Designing a minibinder for a response regulator receiver domain

The binder covers one face of a helix on the target, together with a neighbouring loop and the start of the helix after it. The target is a response regulator receiver domain-containing protein from Alphaproteobacteria, and the binder is a three-helix miniprotein of 82 residues. All structures and outcomes here are computed from models of the interface, not measured.

Target sequence: MGGNGITVLVVEDEALVRMDIALFLEDEGFQVLEASNADDAISLLDAHPEVRLMFTDIDMPGSMDGLKLAAAVRDRWPPVKIIVTSGHRHMSDDTLPFVGRFFSKPYDPSRVIHAIREMI

Starting binder sequence: DEERVRQIARAFNRDDLVELLDQAAVVAFDAKAGRYSGDPEFIRGRYRRYLRLFRLILRALQRVAGPDDPDARRYARIGRRL

Folding the sequences together gives this model.
């Protein structure tokens, strides 16, 4: 099992998309926490110091978009690795305002898993 | 995967579950029908994942609304054709 019980936080407001990636990660051996918005993600990070990586959609509407969430996580939980995804923005790893990886939707979950394993 | 069904049933009301079922069915059908371009193995994986999601959500709807619920019966029939 590639995940070895390592805990990943998935942040995605679309329930079906969130469940898809969460089930895929669980099948790969990860422990998965799910948040539908940035505020819940922050609460989970506070409660769960075992989280090693955050996978977040940056297209979330509301009080804090995913890029602002990622910057807050970088500042408050520096060891946590960050992957971002978007269906609406053209970005690359080099254009992120933090060290991390970017995936355009629709992404291949096997490529996401490969990136997670490289980063942790 | 009884724990995941319980999580879904707690997180969503009946009408939300019906909407999620419809969305999952559309994705699974489109993947099976060849409506996506790209790597065939990626497309088959997407089909299998969304069929699994459909089945989990259907079980959650049956838990919340009962197996005789008209939408539960309708999506059970749709699921047999996926």
């Amino acid at each position: 099992m590639g995940g070895n019980g390592i805990t990943v936080l998935v942040v995605e407001d679309e329930a079906l998309v969130r469940m898809d990636i969460a089930l895929f990660l669980e099948d790969e051996g990860f422990q998965v926490l799910e948040a539908s918005n940035a505020d819940d993600a922050i609460s989970l990070l506070d409660a769960h110091p075992e989280v090693r990586l955050m996978f977040t959609d940056i297209d979330m509407p509301g009080s804090m978009d995913g890029l602002k969430l990622a910057a807050a996580v970088r500042d408050r939980w520096p060891p946590v690795k960050i992957i971002v995804t978007s269906g609406h923005r053209h970005m690359s790893d080099d254009t992120l305002p933090f060290v991390g990886r970017f995936f355009s939707k629709p992404y291949d979950p096997s490529r996401v898993i490969h990136a997670i394993r490289e980063m942790i | 995967d009884e724990e995941r069904v319980r999580q879904i049933a707690r997180a969503f009301n009946r009408d939300d579950l019906v909407e999620l079922l419809d969305q999952a069915a559309v994705v699974a059908f489109d993947a099976k029908a060849g409506r996506y371009s790209g790597d065939p193995e990626f497309i088959r994986g997407r089909y299998r994942r969304y069929l699994r999601l459909f089945r989990l959500i259907l079980r959650a709807l049956q838990r919340v609304a009962g197996p005789d619920d008209p939408d539960a019966r309708r999506y059970a029939r749709i699921g047999r054709r996926l």

Each variant is made from, and compared with, the incumbent, meaning the best design so far. Mutations are always in the binder.

1. What happens on changing leucine 20 to glutamate, in helix 2? Prediction: a large loss. Leu20 only grazes the target's Ala15, Leu16 and Met19, yet with Glu20 the binder has no reliable modelled position. A likely reason is the cost of drawing a charged group out of water beside these nonpolar residues. The starting design remains the incumbent.

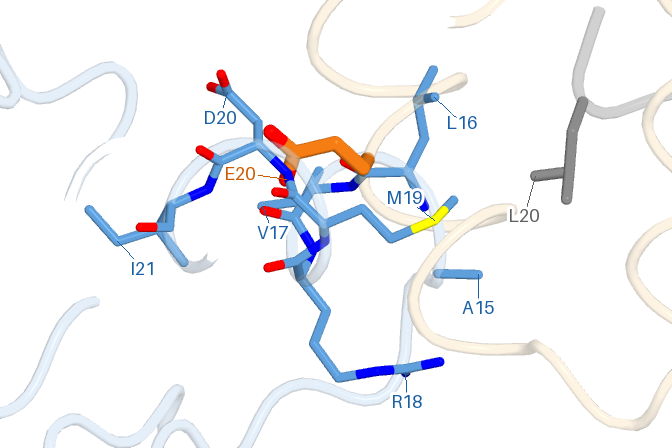
Leucine 20 to glutamate, overlaid on the earlier pose, with the old side chain gray, the new one orange and target residues, including Ala15, Leu16 and Met19, blue. In every panel, a dashed line is a polar contact in that particular model; the text goes by what most predictions agree on, which may be fewer bonds.

2. How does a charge reversal in helix 3, arginine 49 to glutamate, fare? Prediction: the variant underperforms severely in silico. Arg49 forms a salt bridge with the target's Asp20 and rests against its Phe24 and Pro109. Glu49 yields no convincing complex, plausibly because it turns attraction to that aspartate into repulsion. Arg49 stays.

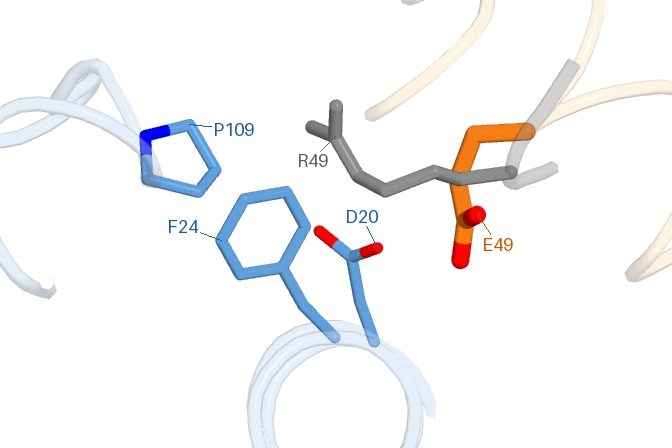
Arginine 49 to glutamate, overlaid on the earlier pose, with target Asp20, Phe24 and Pro109.

3. What comes of pairing glutamine 23 to phenylalanine, in helix 2, with leucine 53 to histidine, in helix 3? Prediction: a large loss, so neither is kept. Gln23 merely brushes the target's Leu16, whereas Leu53 nestles among target Leu16, Met19, Asp20 and Leu23. The variant cannot be placed with confidence. A polar histidine in that largely nonpolar patch is a reasonable suspect, but the two effects cannot be separated.

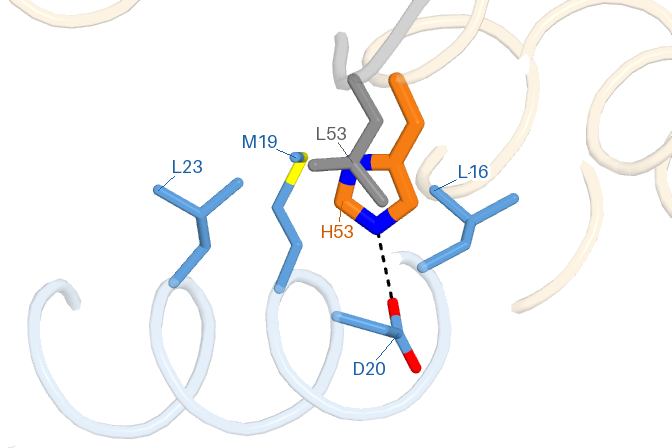
Leucine 53 to histidine, with target Leu16, Met19, Asp20 and Leu23.

4. What does arginine 52 to methionine do in helix 3? Prediction: the variant is expected to bind worse. Arg52 makes a salt bridge with the target's Asp27, while Met52 leans on the target's Leu23 instead. The new nonpolar contact apparently does not repay the lost charge pair, and Arg52 is retained.

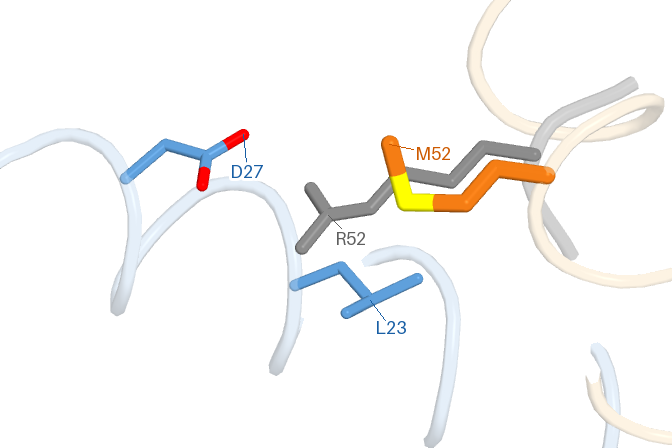
Arginine 52 to methionine, with target Leu23 and Asp27.

5. In helix 1, what is the effect of glutamine 7 to arginine? Prediction: a gain, making this variant the incumbent. Gln7 has no steady partner on the target, but the longer, positive Arg7 forms a salt bridge with its Glu26, which probably helps. Other contacts shift too: the binder's Arg4 trades target Glu34 for Asp27, while binder Leu20 and Ile57 settle against target Leu16 and Met19, respectively.

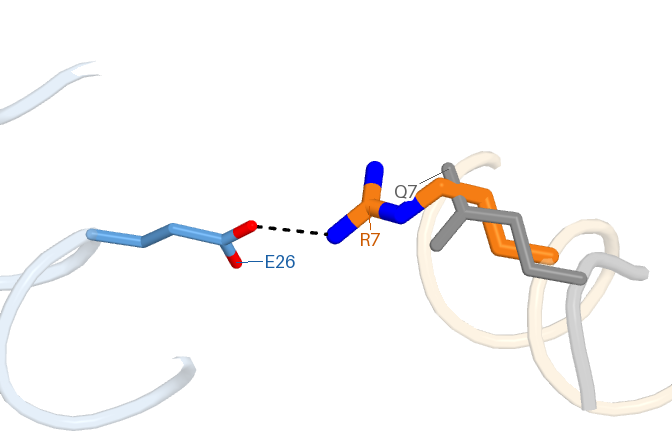
Glutamine 7 to arginine, with target Glu26.

6. One helical turn away, how does arginine 4 to valine compare? Prediction: it outperforms the incumbent in silico and is carried forward. Arg4 lies against the target's Leu23 and pairs with its Glu26 and Asp27; Val4 keeps only the leucine contact. The contacts alone do not explain the gain. Perhaps, with Arg7 already engaging target Glu26, a compact side chain covers the leucine without the cost of immobilising a flexible arginine.

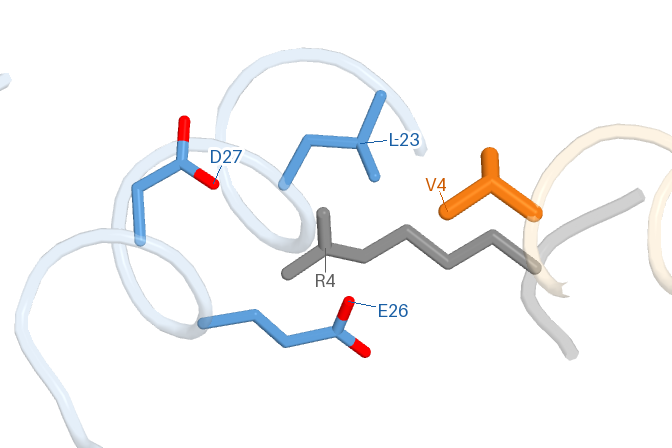
Arginine 4 to valine, with target Leu23, Glu26 and Asp27.

7. What follows from leucine 56 to arginine, in helix 3? Prediction: a large loss. In the incumbent, Leu56 makes only glancing contact with the target's Leu23, but with Arg56 no dependable binding arrangement emerges. A long, charged side chain may be hard to accommodate beside that nonpolar residue. Leu56 remains.

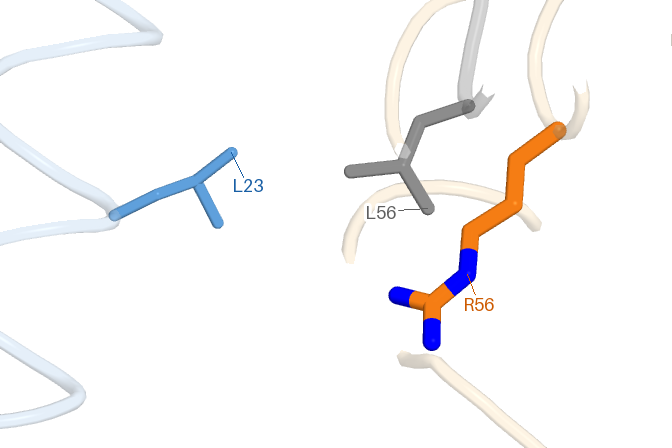
Leucine 56 to arginine, with target Leu23.

8. How does the interface respond to arginine 49 to tryptophan? Prediction: modelled binding is far worse, and the incumbent stands. Trp49 hydrogen-bonds to the target's Asp20 and meets its Leu23 and Phe24, but lacks arginine's salt bridge and its contact with target Pro109. Although binder Leu20 picks up target Ala15, binder Phe42 loses target Pro106 and Tyr107, and binder Leu53 loses target Leu16. This suggests that the bulky, neutral ring both weakens the polar link and disturbs nearby packing.

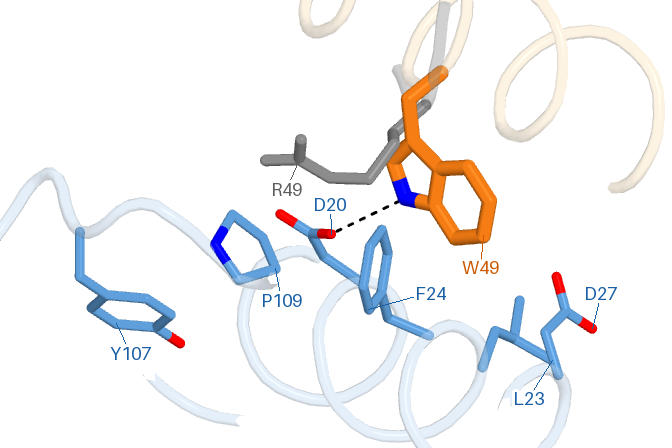
Arginine 49 to tryptophan, with target Asp20, Leu23, Phe24 and Pro109.

9. What about phenylalanine 12 to methionine, in the loop after helix 1, together with arginine 49 to tyrosine? Prediction: the pair underperforms by a wide margin in silico and is dropped. In the incumbent, Phe12 covers the target's Ala15 and Met19, and Arg49 pairs with its Asp20. The variant has no trustworthy placement. Losing the salt bridge would fit the earlier results at position 49, though Met12 may contribute.

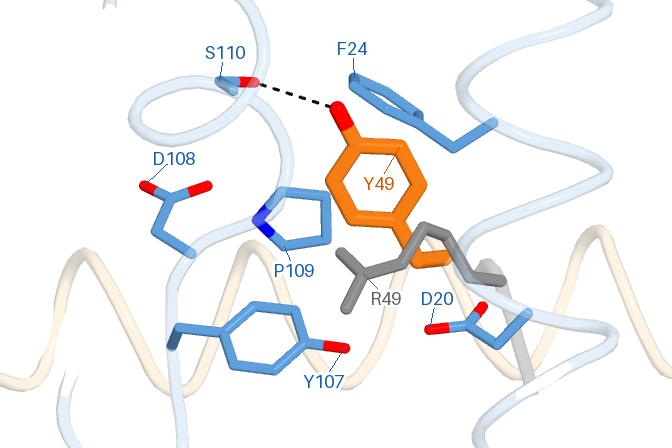
Arginine 49 to tyrosine, with target Asp20, Phe24, Tyr107 and Pro109.

10. How do valine 4 to glutamate and isoleucine 8 to tryptophan act together in helix 1? Prediction: a large loss, leaving the incumbent in place. Val4 and Ile8 sit against the target's Leu23 and Met19, respectively, and after the mutations the binder's position is uncertain. Glu4 could be repelled by the target's Glu26 and Asp27, and Trp8 could be too large for its space. Either or both may be responsible.

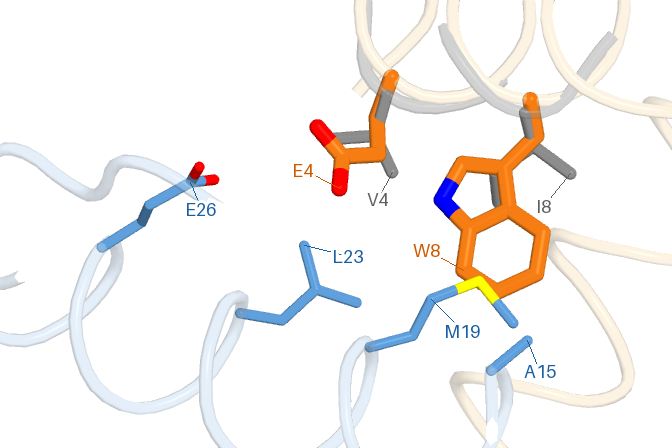
Valine 4 to glutamate and isoleucine 8 to tryptophan, overlaid on the earlier pose, with target Ala15, Met19, Leu23 and Glu26.

11. What is the result of arginine 49 to asparagine? Prediction: the variant is computed to bind far worse. Asn49 only skims the target's Asp20, Phe24 and Pro109, all of which arginine engages, and the salt bridge is gone. Polarity alone seems insufficient without arginine's reach and positive charge, so Arg49 stays.

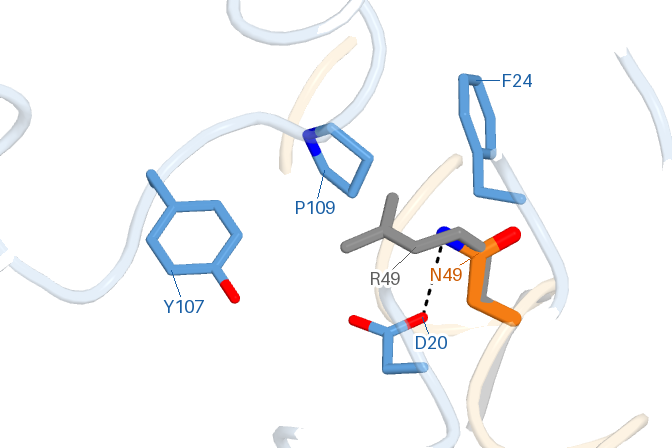
Arginine 49 to asparagine, with target Asp20, Phe24, Tyr107 and Pro109.

12. What happens with phenylalanine 29 to alanine, in helix 2, plus isoleucine 43 to asparagine, in helix 3? Prediction: a gain, and both mutations join the incumbent. Neither position has a steady contact with the target before or after, and the binder's Leu53 loses its contact with target Leu16. The contacts do not account for this result, and neither mutation can be credited alone.

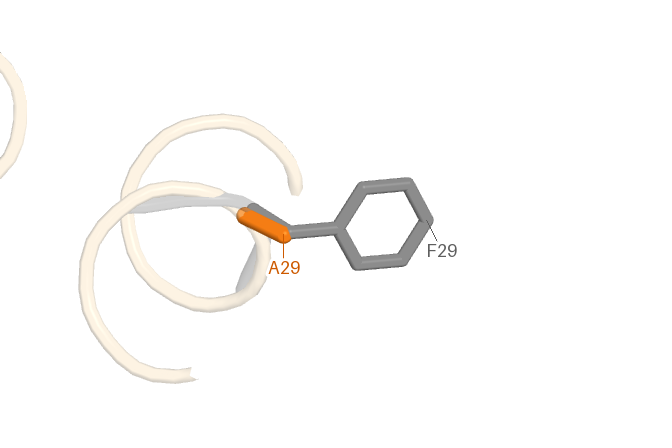
Phenylalanine 29 to alanine, with no target residue near enough to be drawn.

13. Within helix 3, how does phenylalanine 42 to isoleucine fare alongside leucine 53 to methionine? Prediction: the variant underperforms in silico and is set aside. Phe42 spans Pro106, Tyr107 and Asp108 of the target's loop, whereas Ile42 reaches only Asp108. Met53 keeps leucine's contacts with target Met19, Asp20 and Leu23 and adds Leu16, while binder Tyr36 gains target Pro106. Losing the aromatic ring may outweigh these additions, but neither mutation is tested separately.

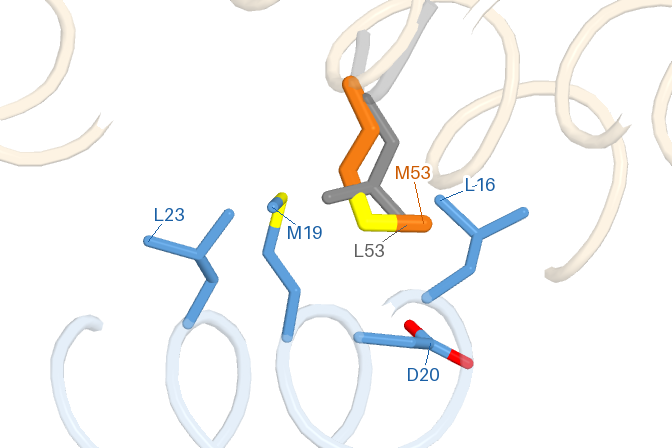
Leucine 53 to methionine, with target Leu16, Met19, Asp20 and Leu23.

14. What does arginine 10 to alanine do in helix 1? Prediction: essentially no change. Neither Arg10 nor Ala10 keeps in touch with the target, suggesting that a positive charge with no partner adds little here. The incumbent keeps Arg10.

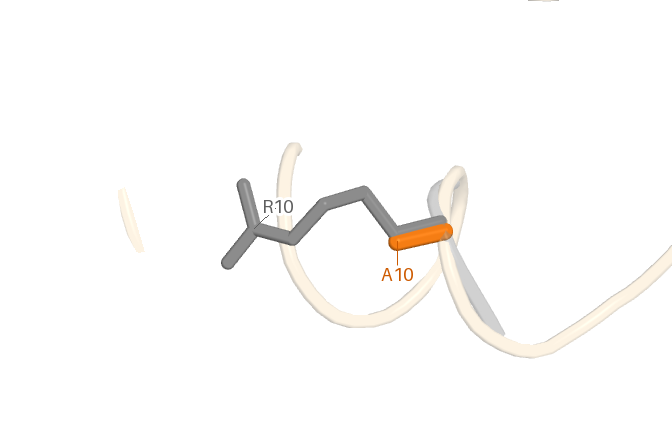
Arginine 10 to alanine, with no target residue close enough to show.

15. How does phenylalanine 54 to histidine, in helix 3, compare? Prediction: the variant is about level with the incumbent and is not adopted. Unlike the binder's adjacent Leu53, position 54 has no lasting target contact with either ring, which may be why the more polar one is tolerated.

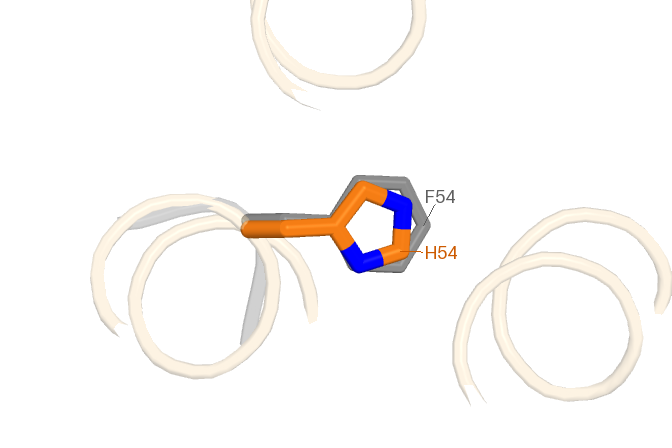
Phenylalanine 54 to histidine, with no target residue within drawing range.

16. In helix 2, what comes of leucine 20 to methionine? Prediction: modelled binding is about the same, so Leu20 stays. Leucine contacts the target's Leu16 and Met19; methionine contacts its Ala15 and Met19, while binder Leu53 regains target Leu16. Set beside the large predicted loss with glutamate, this suggests that nonpolar character matters more here than exact shape.

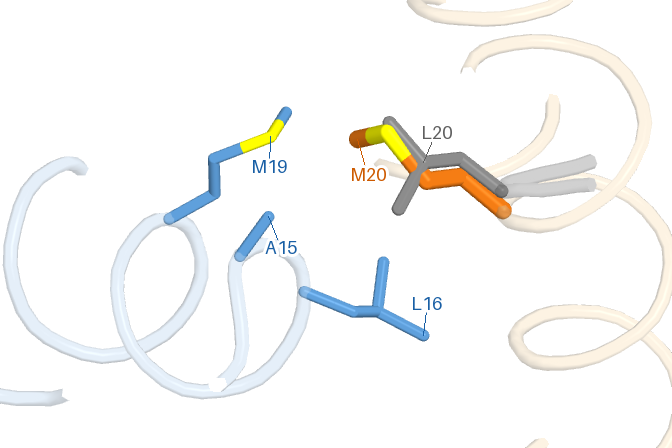
Leucine 20 to methionine, with target Ala15, Leu16 and Met19.

The best design overall is variant 12, which is predicted to bind far better than the start. It carries arginine 4 to valine, glutamine 7 to arginine, phenylalanine 29 to alanine and isoleucine 43 to asparagine, and its interface is modelled with confidence.

Final binder sequence: DEEVVRRIARAFNRDDLVELLDQAAVVAADAKAGRYSGDPEFNRGRYRRYLRLFRLILRALQRVAGPDDPDARRYARIGRRL

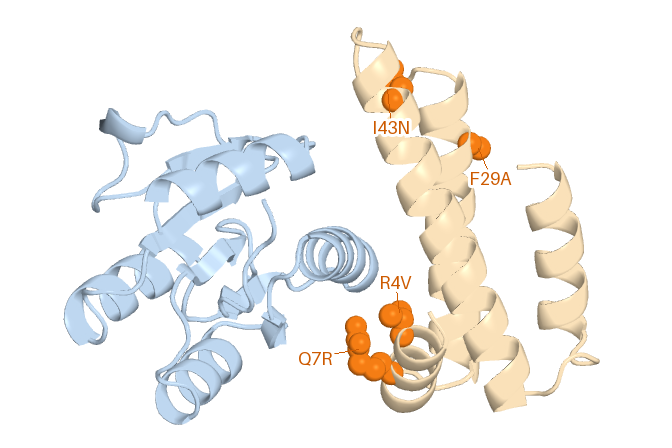
The final complex, with the target pale blue, the binder pale orange and the side chains that differ from the start as orange spheres.

The predictions favor a binder that covers the target's Ala15, Leu16, Met19 and Leu23 with nonpolar side chains. Binder Val4, Ile8, Phe12, Leu20, Ala24, Leu53 and Ile57 supply that cover, and methionine serves about equally at position 20. The binder's Tyr50, never varied, lies against target Leu16 and hydrogen-bonds to target Asp20. An aromatic ring at binder position 42 appears to suit the target's loop, though the evidence comes from a double mutation. Binder Ala29 and Asn43 are favored as a pair, for reasons the contacts do not reveal.

Around the nonpolar patch, the predictions favor arginines that reach particular acids: binder Arg49 to target Asp20, Arg52 to Asp27 and Arg7 to Glu26. Arg49 has the most support, since every variant replacing it shows a large predicted loss. More salt bridges are not always better, however, as valine outperforms arginine in silico at position 4. The predictions argue against giving up Arg49 or Arg52, against glutamate at position 20 or arginine at 56 and, less certainly, against histidine at 53, an acid at 4 or a bulky ring at 8.